The binder covers a patch of an acylphosphatase-like domain-containing protein from an unclassified Bacteroidota. A helix with aromatic side chains forms one side of the patch, a strand with available backbone groups forms the other, and loops bearing aspartates lie at one end. The binder, a 64-residue minibinder, lays two helices across this surface.

The target sequence: MKKHLNIYIEGELNNTDFNFYSQTGAYKFDIHAVYKNGDSVHVDLEAEGNEEDLNSYVEYLKTGPLRKHINLFRVEEDKFIGIDGFMSLKVHKDEFTFKQKVQNLFKKKLSK

The starting binder: PKTKKEIIADKYVEAMAPVQYSLDLVLNEIKEDDDFSDEQKQAAAELRKSFYRNTRETYKALKQ

Structure prediction before any mutation:
Amino acid sequence: MKKHLNIYIEGELNNTDFNFYSQTGAYKFDIHAVYKNGDSVHVDLEAEGNEEDLNSYVEYLKTGPLRKHINLFRVEEDKFIGIDGFMSLKVHKDEFTFKQKVQNLFKKKLSK
Amino acid sequence: PKTKKEIIADKYVEAMAPVQYSLDLVLNEIKEDDDFSDEQKQAAAELRKSFYRNTRETYKALKQ
């Protein structure tokens, strides 16, 4: 059964090195993904695959050569959408901020 | 411990990741530029997908 994970990472990740590392893992674990980086400290990664492969991929990302620079690592399940391959995108600043604002608004509503 | 075939397969995909990253930069420019036709944009999208699939299949073949 194929699943979809939203993976949110903060840290000084040197965008190119972590991007290459993430893509290497996608080849190794048969992960289809969209890698988004709006600035040098935030990575949004949408990853799809079977559950065992996704679990391996998450552990692979956490334990790589940049692990000491990871300050936050969050994983959320979401609806499978059928990502095909691995794509690296530069996210516009407004798009990244909007997604975070929506998430924060939901957190505010739940806390009331 | 990893076999020699596994080590070489890992080296292959580690080398291909920067290549696909560089490809994505160009293909994303094509995707976003209205001067390219829909047919040209579709060909670029298919190239990106084919590159990923070829790289993954080569990885599997090298590990056998």

All structures and binding outcomes here come from computation, and none from measurement. Each candidate is compared with its parent, the best design up to that point.

## Positions 16, 48 and 53

The Met16Leu + Arg48Ile + Arg53Phe variant probably binds less strongly, according to the prediction. Phe53 finds new packing against the target's His32, Asp84 and Gly85, while Leu16 gives up only a faint touch on target Tyr27. Ile48, however, loses the arginine's hydrogen bond to the target's Asp84 backbone and its contact with Met87. The binder's Gln20 and Tyr52 lose hydrogen bonds too, so the losses may outweigh the new packing.

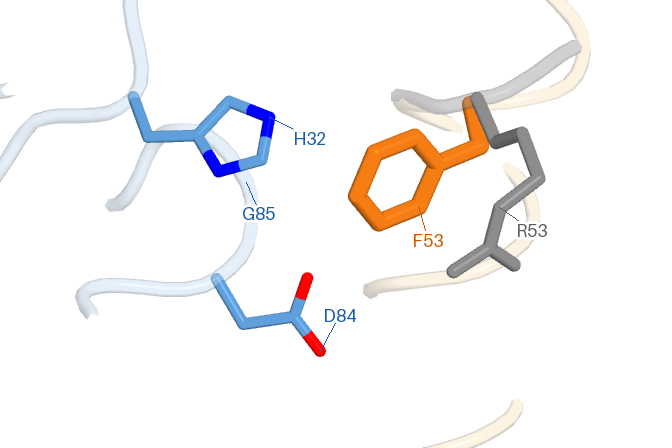
Arg53Phe beside target His32, Asp84 and Gly85, with the old side chain gray, the new one orange and target residues blue. The close-ups each come from a single predicted structure, whose polar contacts are dashed; some don't hold up in repeat predictions, and the text doesn't count them.

## Positions 24 and 48

The Asp24Phe + Arg48Lys variant shows sharply reduced predicted binding, with no reliable placement on the target. In the parent, both residues rest on target Met87, and Asp24 hydrogen bonds to the Ser88 backbone. A phenylalanine side chain cannot make that bond, which may explain the result, though the lysine could contribute.

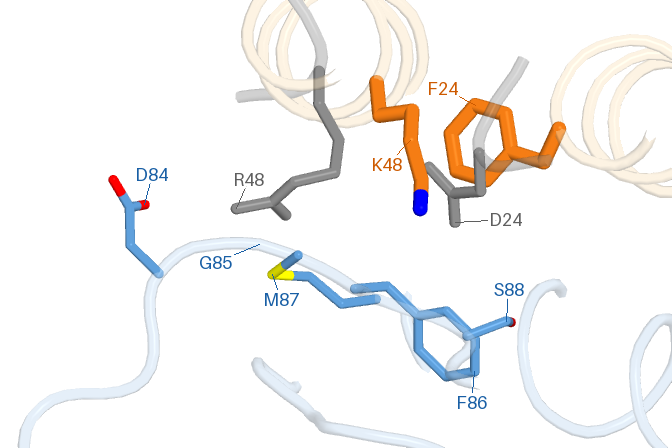
Arg48Lys and Asp24Phe with target residues Asp84 through Ser88.

## Position 17

Ala17Ile greatly weakens predicted affinity and leaves the binding position uncertain. Ala17 sits against Phe20 and Gln23 on the target helix. Where helices meet this closely, a branched isoleucine probably has no room.

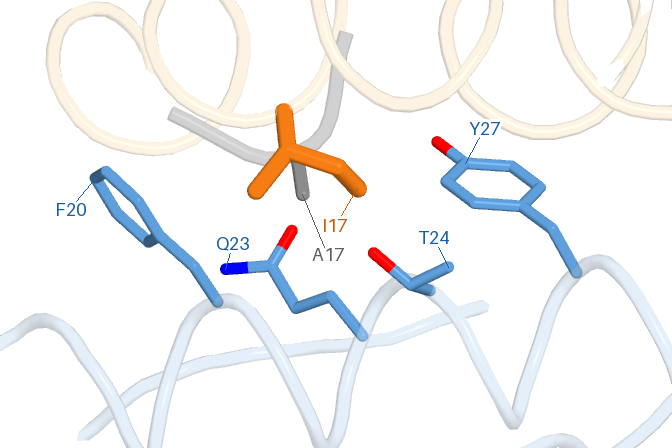
Ala17Ile with target Phe20, Gln23, Thr24 and Tyr27.

## Positions 45 and 50

The Ala45Ile + Ser50Ala variant is predicted to bind about as strongly as the parent. Neither position, both on the binder's second helix, holds a lasting target contact before or after. Hydrogen bonds from the binder's Gln20 and Arg48 to the target backbone disappear, suggesting that these are dispensable. The parent stays.

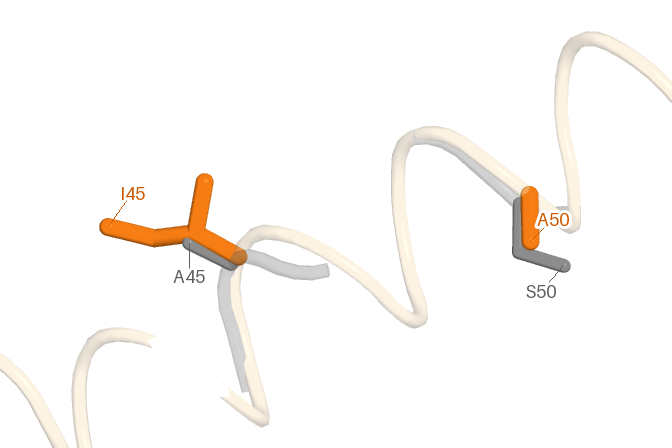
Ala45Ile and Ser50Ala, with no target residue near enough to draw.

## Positions 2 and 13

The Lys2Glu + Val13Leu variant shows much poorer modelled binding and no dependable pose. Glutamate should relieve the repulsion between binder Lys2 and target Lys28. But Val13 lies against the target's Tyr27, where the longer leucine may hold the helices apart. The two effects cannot be separated here.

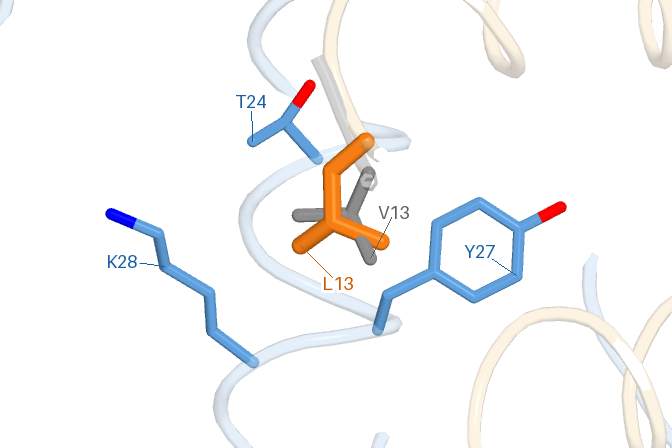
Val13Leu with target Thr24, Tyr27 and Lys28.

## Position 14

Glu14Gly lowers predicted affinity. Both residues merely graze target Thr24, so contacts do not explain the drop. Glycine's flexibility may destabilize the binder's first helix.

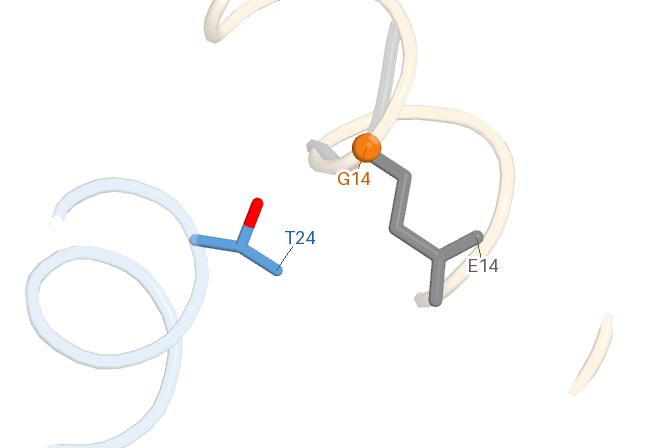
Glu14Gly beside target Thr24.

## Positions 2, 48 and 56

The Lys2Ile + Arg48Tyr + Arg56Thr variant is expected to bind less strongly. Ile2 removes the repulsion with target Lys28, and Tyr48 hydrogen bonds to the target backbone at Phe86 and Met87. Thr56, though, is too short to replace the arginine's salt bridge to target Asp30 and its bonds to the Tyr27 and Lys28 backbone. That is a plausible cost, even with binder Lys60 taking over a salt bridge to Asp30.

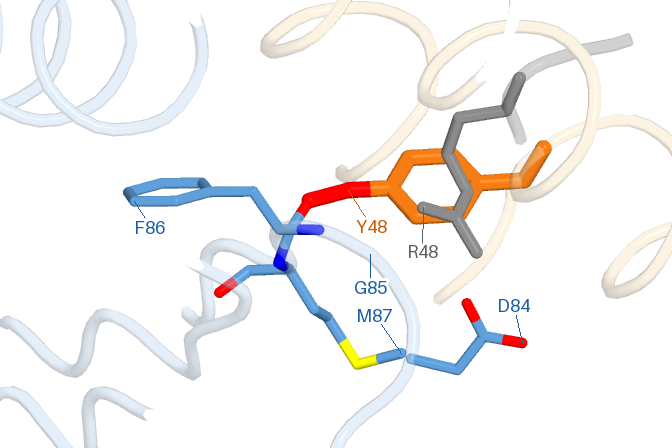
Arg48Tyr with target Asp84, Gly85, Phe86 and Met87.

## Positions 48 and 52

The Arg48Met + Tyr52Ala variant shows reduced binding in the prediction. Tyr52 fills the space between the target's helix and strand, touching Tyr27, His32, Gly85 and Phe86 and hydrogen bonding to the Ala26 and Ile31 backbone. Alanine keeps only the Gly85 contact, and Met48 makes no lasting one. Emptying this central space probably matters, although the replacements act together.

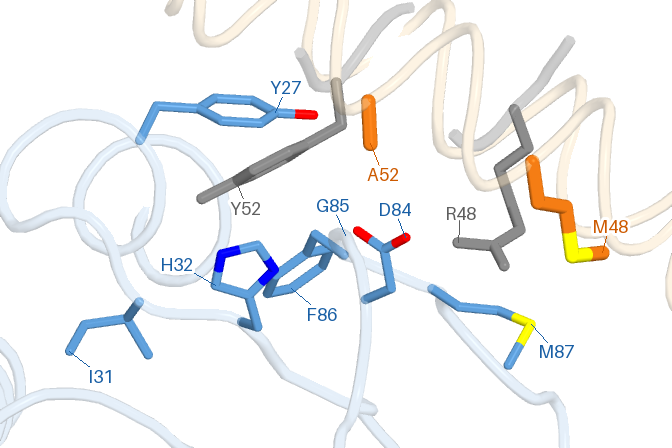
Tyr52Ala and Arg48Met with target residues including Tyr27, His32, Gly85 and Phe86.

## Positions 17 and 59

Ala17Ile + Tyr59His cuts predicted affinity severely, and no convincing complex emerges. Tyr59 leans on target Lys28 in the parent. Since Ile17 has the same effect alone, this candidate says little about histidine.

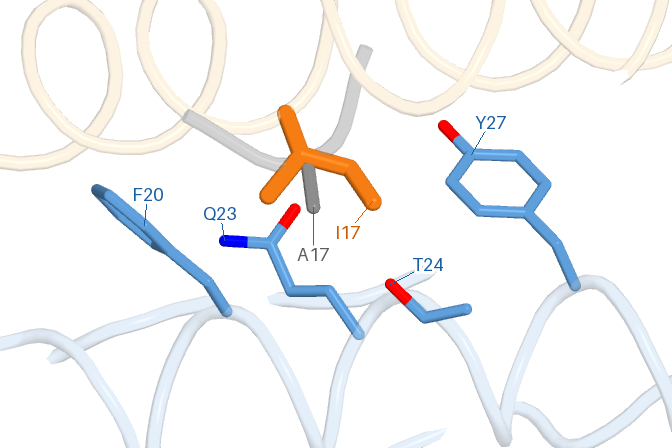
Ala17Ile among target Phe20, Gln23, Thr24 and Tyr27.

## Positions 13 and 56

The Val13Asn + Arg56Tyr variant is predicted to bind far less strongly and cannot be placed with confidence. Asparagine puts a polar amide where valine meets the target's Tyr27 ring, and tyrosine removes the positive charge paired with target Asp30. Either could be responsible.

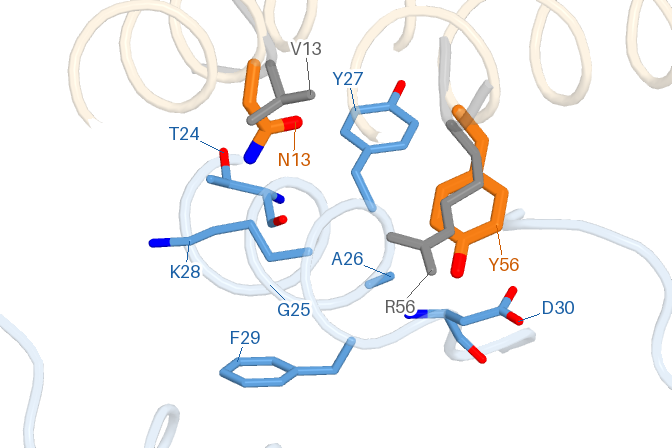
Arg56Tyr and Val13Asn, laid onto the parent's pose, with target residues Thr24 through Asp30.

## Position 52

The Tyr52Trp variant shows improved predicted binding and becomes the parent. Tryptophan keeps the packing against target Tyr27, His32, Gly85 and Phe86 and extends it to Asp30. The tyrosine's hydrogen bonds to the target backbone are gone, so filling this space with a broad ring appears to be worth more than those bonds.

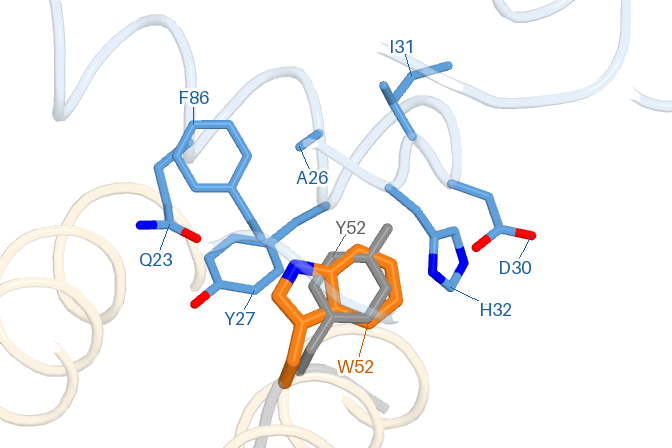
Tyr52Trp, with the old binder laid onto the new pose, among target residues including Tyr27, Asp30, His32 and Phe86.

## Position 18

Pro18Gly greatly weakens modelled affinity, with no trustworthy pose. Proline's ring sits against target Phe20. Glycine removes that nonpolar surface and loosens the backbone, and both changes could hurt.

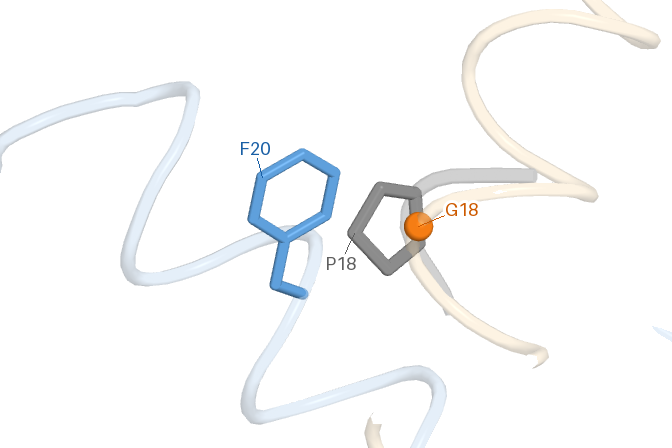
Pro18Gly beside target Phe20.

## Positions 31 and 36

The Lys31Arg + Phe36Tyr variant probably binds more strongly, by the prediction, and both replacements carry forward. Arg31 brushes target Leu89 as well as Met87, while loop position 36 still makes no lasting target contact. Elsewhere, Trp52 gains a hydrogen bond to target Gln23, and Arg48 regains its bond to the Asp84 backbone. The replaced residues' own contacts explain little of the gain.

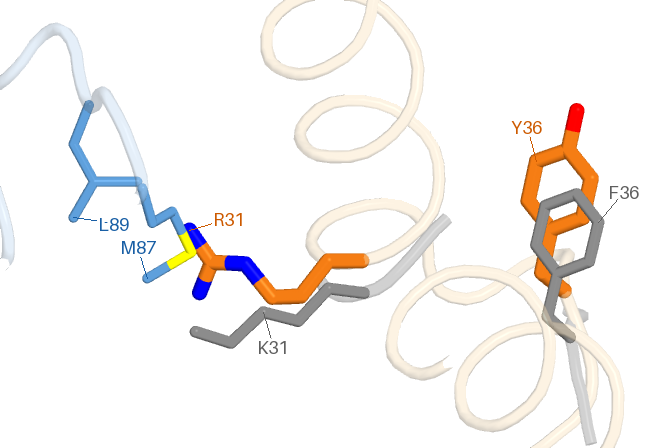
Lys31Arg and Phe36Tyr with target Met87 and Leu89.

## Positions 48, 49 and 59

The Arg48Lys + Lys49Gln + Tyr59Phe variant shows weaker computed binding. Lys48 and Gln49 hydrogen bond to the target backbone at Phe86 and Asp84 respectively, and Phe59 adds target Tyr27 to its Lys28 contact. Meanwhile Trp52 loses its packing on target His32, and Arg56 its bond to the Lys28 backbone. The new contacts may come at the expense of the central fit.

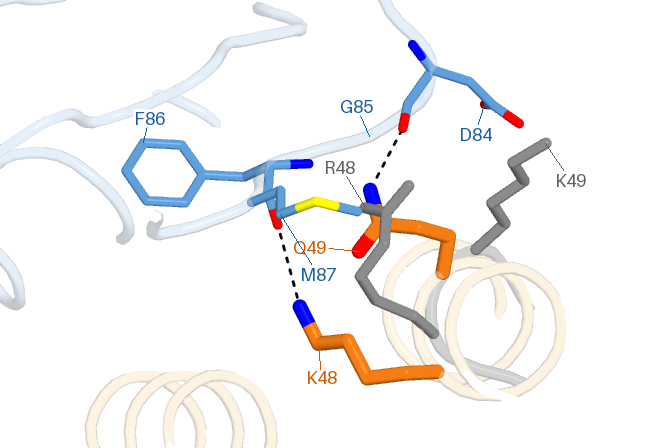
Arg48Lys and Lys49Gln with target residues Asp84 through Met87.

## Positions 5 and 24

Lys5His + Asp24Gln reduces predicted affinity. Position 5 makes no lasting target contact either way. Gln24 keeps the aspartate's bond to the target's Ser88 backbone and adds another to Phe86, but Trp52 loses contact with target Gln23 and Ala26. The longer side chain may shift the binder slightly.

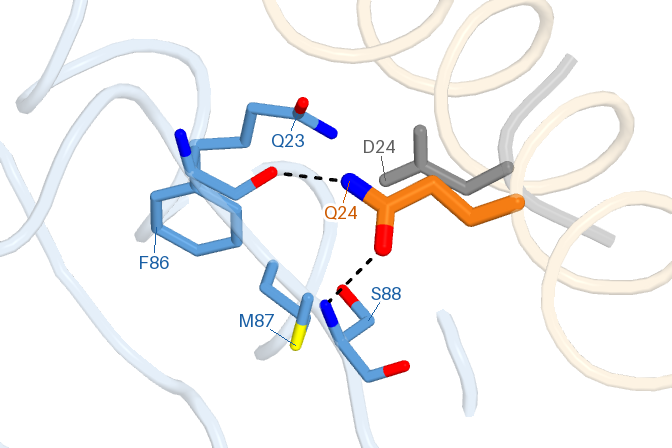
Asp24Gln with target Gln23, Phe86, Met87 and Ser88.

## Positions 13, 20 and 45

The Val13Ala + Gln20Gly + Ala45Glu variant is expected to bind more strongly and takes over as parent. Ala13 still rests on target Tyr27. Gly20 gives up the glutamine's packing on target Gln23 and its hydrogen bond to Tyr27, while Glu45 only skims target Met87. Smaller residues may let the first helix settle more comfortably, but no single replacement can take the credit.

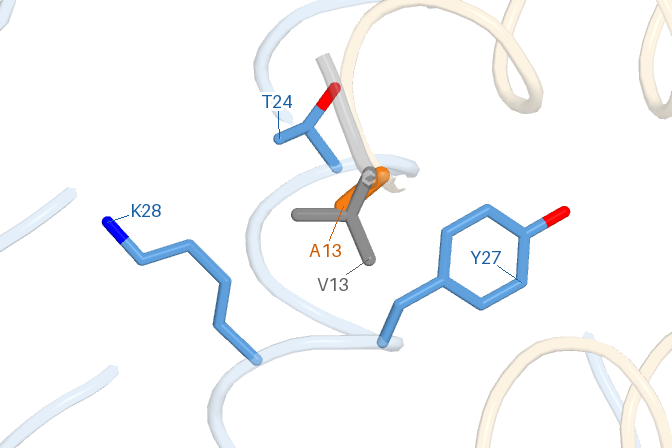
Val13Ala with target Thr24, Tyr27 and Lys28.

## Position 13

The Ala13Gln variant shows greatly reduced predicted binding, without a credible pose. A long polar side chain replaces the methyl group facing target Tyr27. Together with the leucine and asparagine candidates, this suggests that the site needs something small and nonpolar.

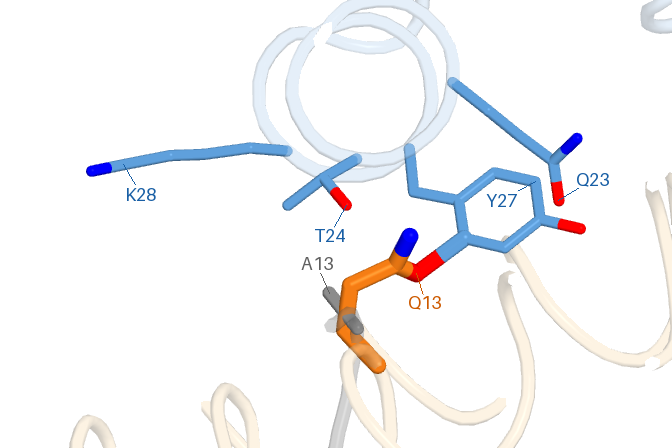
Ala13Gln with target Gln23, Thr24, Tyr27 and Lys28.

## Position 28

Asn28Ile weakens predicted affinity. The binder's Asn28 hydrogen bonds to the target's Ser88 backbone, and isoleucine trades that bond for packing on target Leu89. This stretch of strand seems to prefer a polar partner.

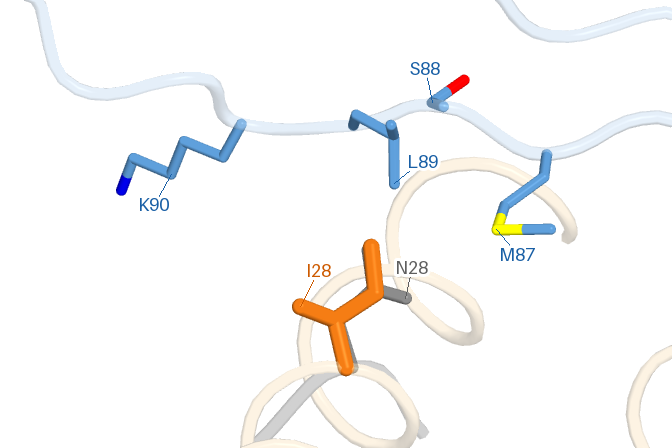
Asn28Ile with target Met87, Ser88, Leu89 and Lys90.

## What this target wants

The best design carries Val13Ala + Gln20Gly + Lys31Arg + Phe36Tyr + Ala45Glu + Tyr52Trp. Its interface is modelled with confidence, and its predicted binding is far better than the starting binder's.

Its sequence: PKTKKEIIADKYAEAMAPVGYSLDLVLNEIREDDDYSDEQKQAAEELRKSFWRNTRETYKALKQ

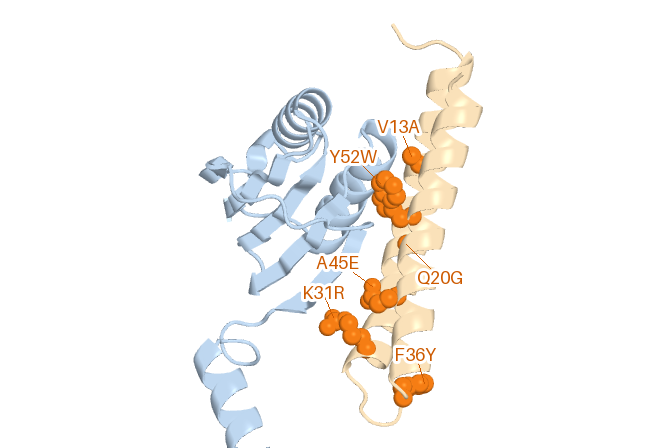
The final complex, with the target pale blue, the binder pale orange and side chains that differ from the start as orange spheres.

The predictions favor a large aromatic at binder position 52, with tryptophan the best tried, filling the space among target Tyr27, His32, Gly85 and Phe86. Against the target's Phe20, Gln23 and Tyr27, they favor compact nonpolar residues: alanine at 13 and 17, and proline at 18.

Around this core, they favor short polar side chains, Asp24 and Asn28, bonding to the target's Ser88 backbone. They also favor keeping Arg56, paired with target Asp30, and Arg48, lying on target Met87. The case for Asp24 and the arginines is less direct, since they are only ever replaced in combination.

The predictions argue against bulk at binder positions 13 and 17, against glycine at 14 or 18, and against exchanging Asn28's hydrogen bond for isoleucine's packing. Extra contacts at the edge are no guarantee of better modelled binding, particularly when the fit around position 52 suffers.